User: The target is the HigA family addiction module antitoxin from Asticcacaulis currens.

Target sequence: MERDSAPPIAIAIPGEILLEEFLKPMNIAVEALADQIGHDQCLIDGFIKGQHRLEPDVLISIDRALGLSDGYWSNVQAQHDNHMAKTRSE

Starting nanobody, numbered sequentially along the chain: QVQLQESGGGLVQPGGSLRLSCAASGDLSGVTIMGWYRQAPGHQRELVAVKLSEDSTIYTESVKGRFTISRDNARKMVYLQMNSLKPEDTAVYYCNAAIFRISGPYVRSDSYWGQGTQVTVSS

Predicted complex (target, then binder):
């Protein structure tokens, strides 16, 4: 399948997708995004590094800041959680 | 593919104003984010302003209050109104379009750049 030739987002750490596919290509600092959405840079850095999840209201604020549909980041986070659960049950 | 055409650059005295325009054409399907970047000789290209969404705009600190980005989605245009220009604003200004093609949790991103337009603020 054509999808199998590229790494699926669902396997990547959700915050890594935010950094590598959104912030870096636009040359936007994490601090600038955090300021735009009214949250602490350390909170967003931790999400990027895979150190913790974000609450739904924070995820929605990122969706809206980037012009994405509400729930995009929640779906990315949930898909990663499901992937991790499957690899544990192996 | 996407093509970007900048216009509106020129020579201006300190304190003056310019309005840059950027027209986008081609396949703009997906989530499209447009912005302005600049590069002065001997410096890296830097973000000036990006219109992330209708309610979300980021400016570099040195231009806040002086520059305004706006976007016309129907005409596929982005503008940069530059007021109170200073010699340190002298640079080549580039329009950028980042296009995110999203399918469920999958994303493919592409970035497109214009040729640049020179802005010179002479003392």
């Amino acid at each position: 399948m054509e999808r199998d030739s590229a790494p699926p987002i669902a396997i990547a750490i959700p915050g890594e997708i935010l950094l590598e596919e959104f912030l870096k290509p636009m040359n936007i600092a994490v601090e600038a995004l955090a300021d735009q959405i009214g949250h602490d840079q350390c909170l967003i850095d931790g999400f990027i590094k895979g150190q913790h999840r974000l609450e739904p209201d924070v995820l929605i604020s990122i969706d809206r800041a980037l012009g994405l549909s509400d729930g995009y980041w929640s779906n990315v986070q949930a898909q990663h959680d499901n992937h991790m659960a499957k690899t544990r049950s192996e | 593919q996407v093509q970007l055409q900048e216009s509106g650059g020129g020579l201006v005295q300190p304190g003056g104003s310019l309005r840059l325009s950027c027209a986008a054409s081609g396949d703009l399907s997906g989530v499209t984010i447009m912005g302005w970047y600049r590069q002065a000789p001997g410096h890296q290209r830097e973000l000036v302003a990006v219109k992330l969404s209708e309610d979300s705009t980021i400016y570099t600190e040195s231009v806040k209050g002086r520059f305004t980005i706006s976007r016309d989605n129907a005409r596929k245009m982005v503008y940069l109104q530059m007021n109170s220009l200073k010699p340190e604003d002298t640079a080549v200004y580039y329009c950028n379009a980042a296009i995110f093609r999203i399918s469920g949790p999958y994303v493919r991103s592409d970035s497109y750049w214009g040729q640049g337009t020179q802005v010179t603020v002479s003392s």

Reply: Every structure and binding outcome here comes from prediction rather than measurement.

User: How does the S56A mutant, in CDR2, stack up against the starting template?

Reply: It is predicted to come out ahead, and becomes the template. Alanine gives up serine's hydrogen bonds to target Q36 and the A65 backbone but still rests against both residues. Binder S53 now bonds to that backbone instead, which probably makes the hydroxyl at 56 dispensable.

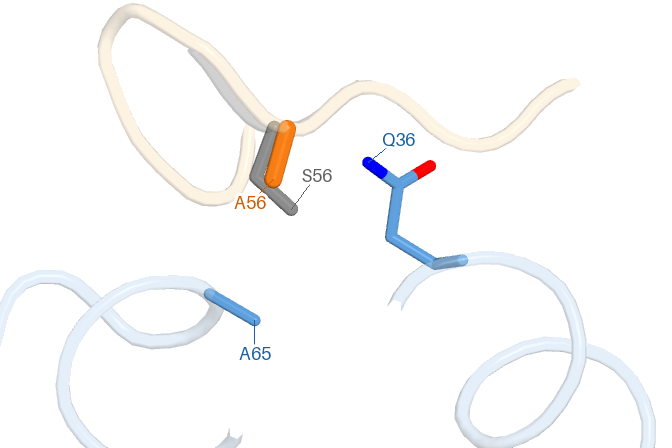
S56A beside target Q36 and A65, with the old side chain gray, the new one orange and target residues blue. Only one of the repeated predictions is pictured each time, with dashes for its possible hydrogen bonds; the text counts only contacts that most of the models share.

User: Is a mutant with S53L and T57N in CDR2, plus G104S in CDR3, worth pursuing?

Reply: No, predicted binding is far worse, with no reliable placement on the target. Leucine cannot make serine's hydrogen bonds to the backbone of target R64 and A65, while binder T57 and G104 only graze the target in the template. That makes S53L a suspect, though the changes cannot be separated.

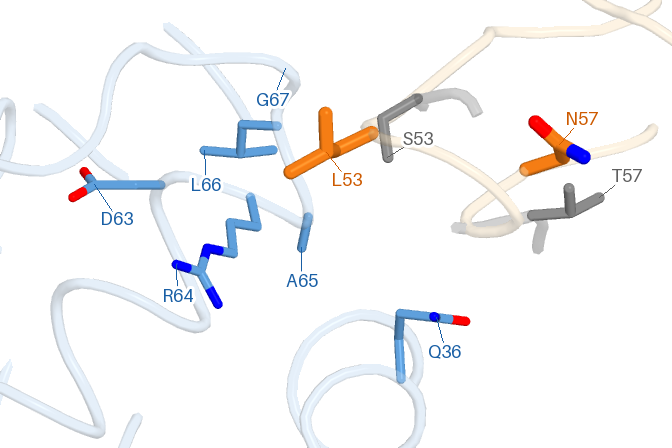
S53L and T57N near target Q36, R64 and A65.

User: What does P105V, in CDR3, do to the strength of the complex?

Reply: It strengthens the modelled complex greatly, and joins the template. Proline leans on target Q79, whereas valine also reaches N75 and V76 and makes a backbone hydrogen bond to Y72. Replacing proline frees a backbone NH, and the compact branched side chain seems to suit this helical surface. The gain comes despite binder S109 losing its bond to target E21.

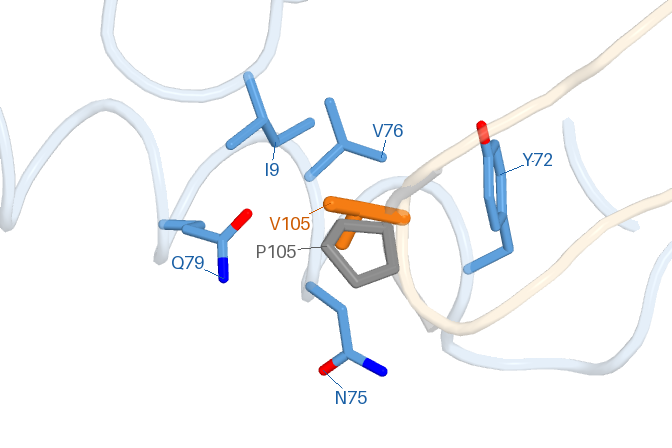
P105V with target Y72, N75, V76 and Q79.

User: Would S53F in CDR2, with Y106P and S109P in CDR3, hurt the binder's grip?

Reply: Yes, it is expected to weaken severely, and no dependable pose emerges. The S53 hydroxyl is gone again, as is the ring of binder Y106 that lies against target I9. Two new prolines may also distort CDR3, so there are several possible causes.

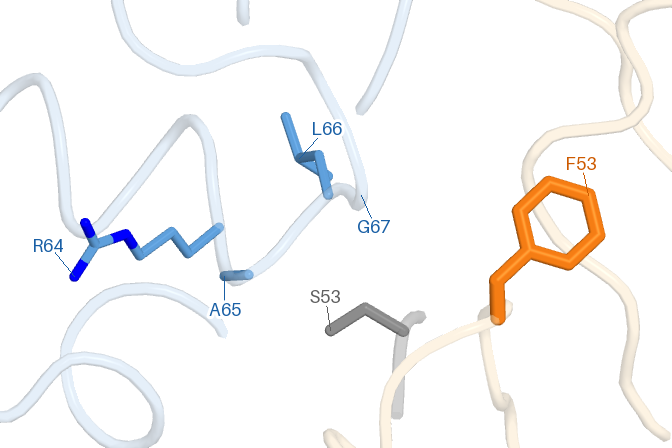
S53F near target R64 and A65, with the mutant laid onto the template's pose.

User: How does I102W, in CDR3, compare with the template?

Reply: It falls far behind in the predictions. Isoleucine sits against target Y72. Tryptophan keeps that contact and adds target L68, but binder V31 loses its own contact with L68. The big ring may crowd its neighbours rather than fill a vacancy.

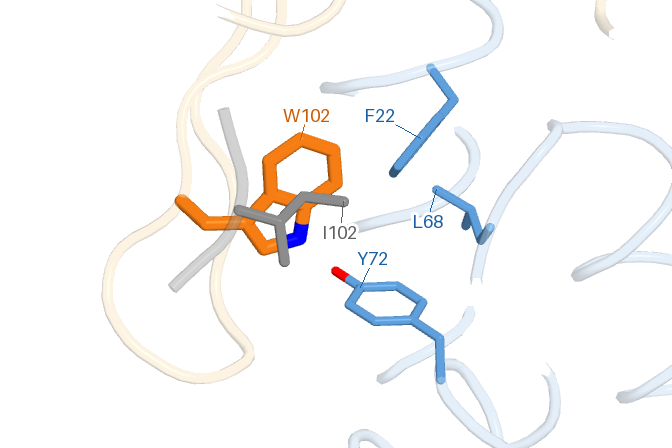
I102W with target F22, L68 and Y72.

User: Is the R108W mutant, also in CDR3, worth pursuing for binding?

Reply: No, it is predicted to bind worse. Neither arginine nor tryptophan holds a lasting contact with the target here, so the contacts do not explain the decline.

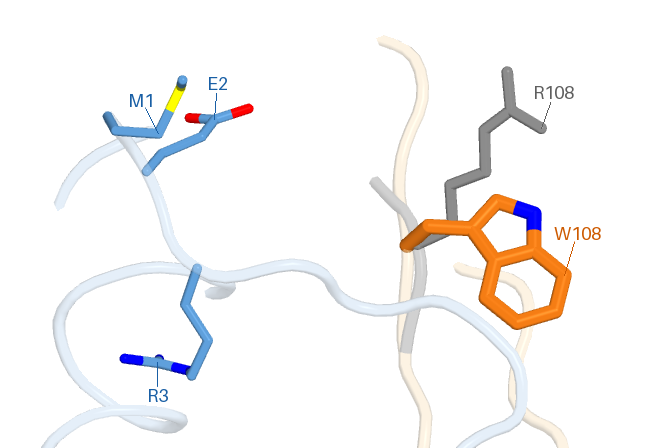
R108W with target M1, E2 and R3.

User: What does V105W do to the complex?

Reply: It weakens predicted binding sharply. Tryptophan retains target Q79 but loses valine's contacts with N75 and V76 and the backbone bond to Y72. It is probably too bulky to settle against the helix, and new hydrogen bonds from binder S109 to target E21 do not make up for that.

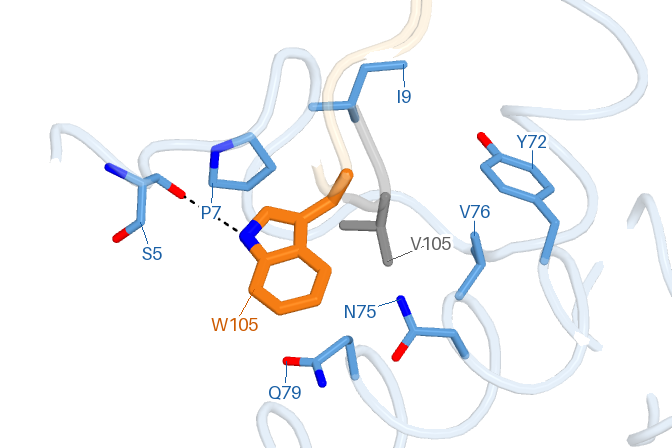
V105W with target Y72, N75, V76 and Q79.

User: Would F100Y, in CDR3, hurt the grip?

Reply: No, computed binding holds about steady, and the template keeps F100. Phenylalanine lies against target F22 and M26. Tyrosine stays on F22 and hydrogen bonds to the backbone of target E21, but leaves M26. The polar gain and nonpolar loss may roughly cancel.

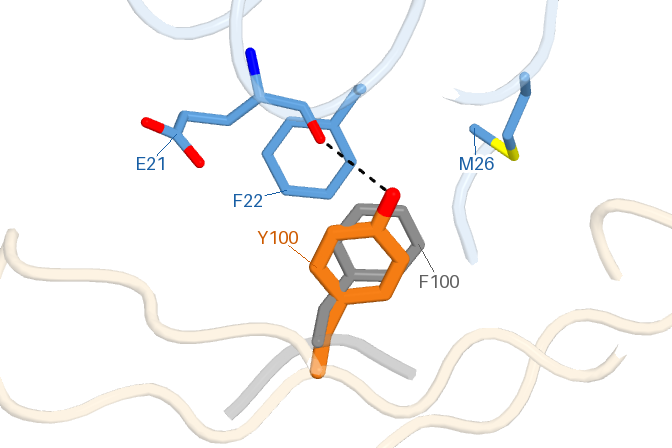
F100Y with target E21, F22 and M26.

User: Where does the V105M mutant stand against the template?

Reply: Behind it, by prediction. Methionine preserves the backbone bond to target Y72 and the contact with Q79, but misses N75 and V76. Of the residues tried here, only valine engages those two, which suggests that its short, branched shape matters beyond simply being hydrophobic.

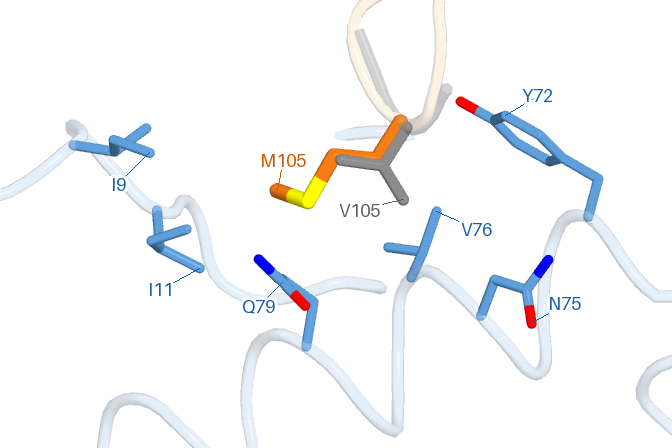
V105M with target Y72, N75, V76 and Q79.

User: Is R108Q worth pursuing?

Reply: Not for binding, which is predicted to be about the same, so R108 stays. Glutamine, like arginine, makes no persistent target contact. The positive charge appears unnecessary, and the poorer result with tryptophan may reflect a preference for a flexible polar side chain.

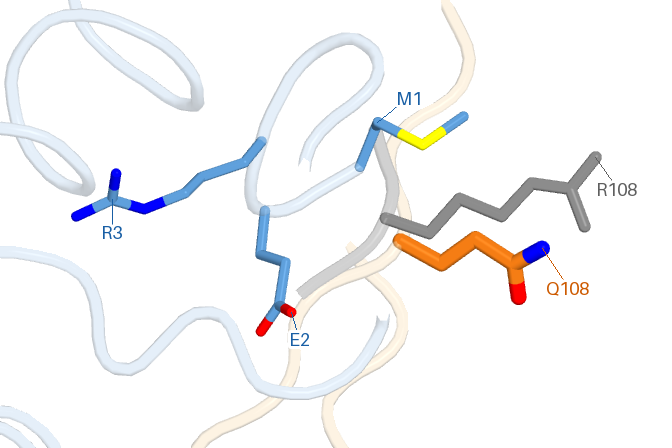
R108Q with target M1, E2 and R3.

User: What do V31M in CDR1, A56Y and F100N together do to the strength of the complex?

Reply: They weaken it greatly in the model. Methionine loses valine's contact with target L68. Asparagine keeps target F22 and bonds to the E21 backbone, but leaves M26. Tyrosine adds target I37 and R64 to alanine's contacts, while binder D55 loses its backbone bond to target Q36. CDR2 may be shifting to make room, but no single change can be blamed.

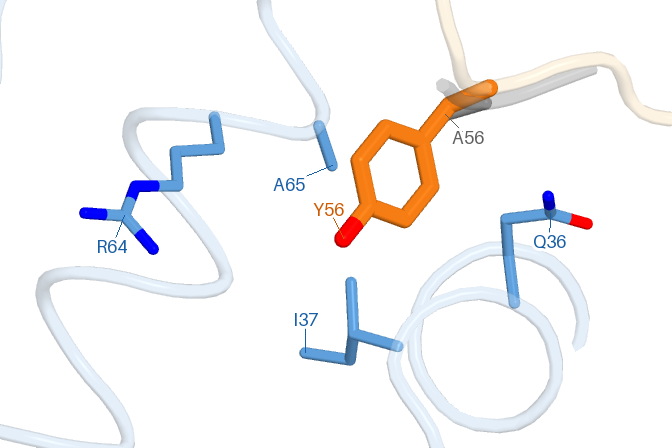
A56Y with target Q36, I37, R64 and A65.

User: Would combining S53E, A56F and I102M hurt the binder's hold?

Reply: Yes, the predicted loss is large, and the mutant finds no convincing position on the target. Glutamate cannot donate serine's hydrogen bonds to the target backbone, phenylalanine adds bulk beside target Q36 and A65, and methionine replaces the branched side chain against target Y72. Every mutant lacking S53 has fared this way, though always with other changes present.

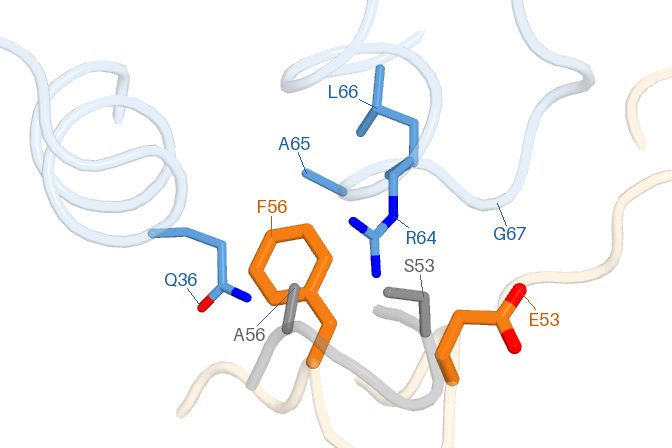
A56F and S53E near target Q36, R64 and A65.

User: How does Y106W stack up against the template?

Reply: It is predicted to trail it. Tryptophan keeps tyrosine's contact with target I9 and adds P8, and binder S109 gains bonds to target E21. However, binder D55 loses its backbone bond to target Q36. The larger ring might nudge the whole binder, but the contacts give no clear explanation.

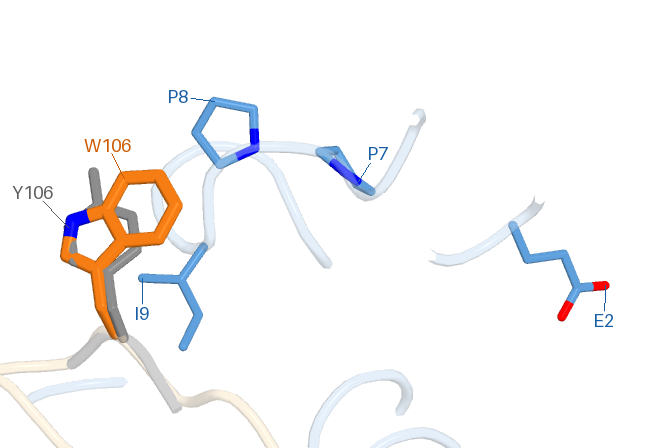
Y106W with target P7, P8 and I9.

User: Is a mutant with V31R and T32V in CDR1, plus A98F in CDR3, worth pursuing?

Reply: Yes, it is predicted to bind better, and all three changes enter the template. Arginine trades valine's contact with target L68 for a hydrogen bond to the G67 backbone. Phenylalanine covers target P25 as well as the M26 that alanine touches, while binder F100 shifts from M26 to L68. Binder position 32 makes no stable contact either way. Fuller coverage of this nonpolar patch and the new bond may both help, but neither is tested alone.

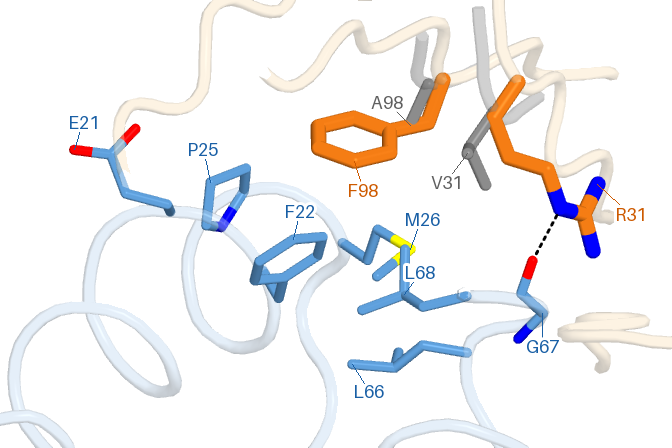
A98F and V31R with target P25, M26, G67 and L68.

User: What do R31K, F98V and F100A do to the complex?

Reply: They weaken it, according to the prediction. Lysine touches target G67 without arginine's hydrogen bond. Valine still reaches target P25 and M26 with a smaller side chain, and alanine keeps F22 but loses L68. Binder L52 also lets go of target I28 and L66. Thinner hydrophobic packing and the missing bond are both plausible causes.

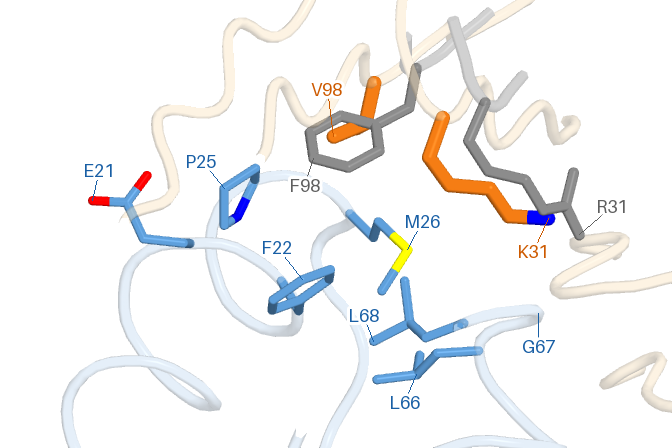
F98V and R31K with target P25, M26, G67 and L68.

User: Would L52I, in CDR2, hurt the grip?

Reply: Yes, it is expected to weaken binding. Leucine spans target M26, I28 and L66, whereas isoleucine meets only A65 and L66. Next door, binder S53 loses its bonds to the backbone of target R64 and A65. Branching closer to the main chain probably shortens the reach and disturbs the loop.

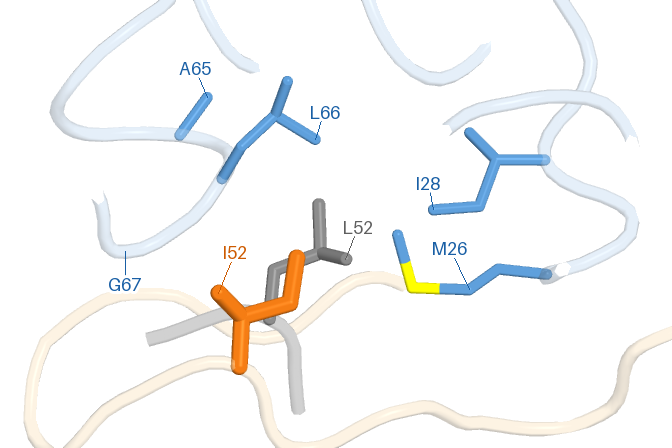
L52I with target M26, I28, A65 and L66.

User: Which design comes out best overall?

Reply: The template carrying V31R, T32V, S56A, A98F and P105V. It is predicted to bind far better than the starting nanobody, with a confidently modelled interface.

Final sequence: QVQLQESGGGLVQPGGSLRLSCAASGDLSGRVIMGWYRQAPGHQRELVAVKLSEDATIYTESVKGRFTISRDNARKMVYLQMNSLKPEDTAVYYCNAFIFRISGVYVRSDSYWGQGTQVTVSS

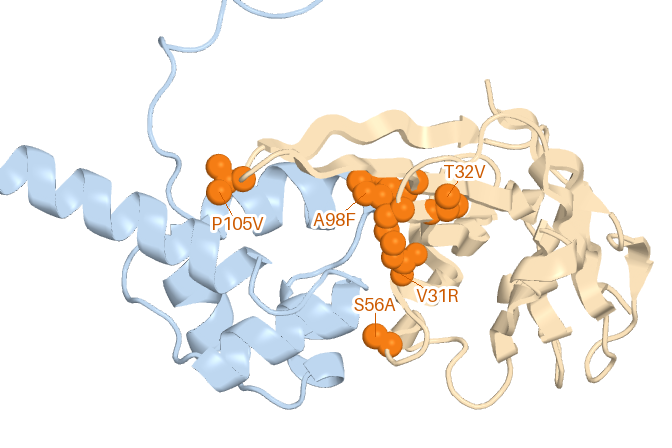
The final complex, with the target pale blue, the binder pale orange and side chains that differ from the start as orange spheres.

User: What does this target want from a binder?

Reply: The predictions favor hydrophobic cover over target F22, P25, M26, I28, L66 and L68. Binder L52, F98 and F100 supply it, supported by I33, Y37, V50, I58 and V107. Leucine is preferred to isoleucine at 52, and tyrosine is tolerated at 100. Against target Y72, N75, V76 and Q79, they favor compact branched side chains, with isoleucine at binder 102 and especially valine at 105.

The favored polar contacts go largely to the target's backbone: binder S53 to R64 and A65, Y37 to M26, and R31 to G67. Alanine suits binder 56, and arginine or glutamine suits 108.

The predictions argue against tryptophan at binder 102, 105, 106 or 108, and methionine at 105. Replacing S53, putting an aromatic ring at 56, or shrinking 98 and 100 also looks risky, though that evidence comes only from combined changes. Extra contacts alone, including bonds to target E21, are no assurance of better predicted binding.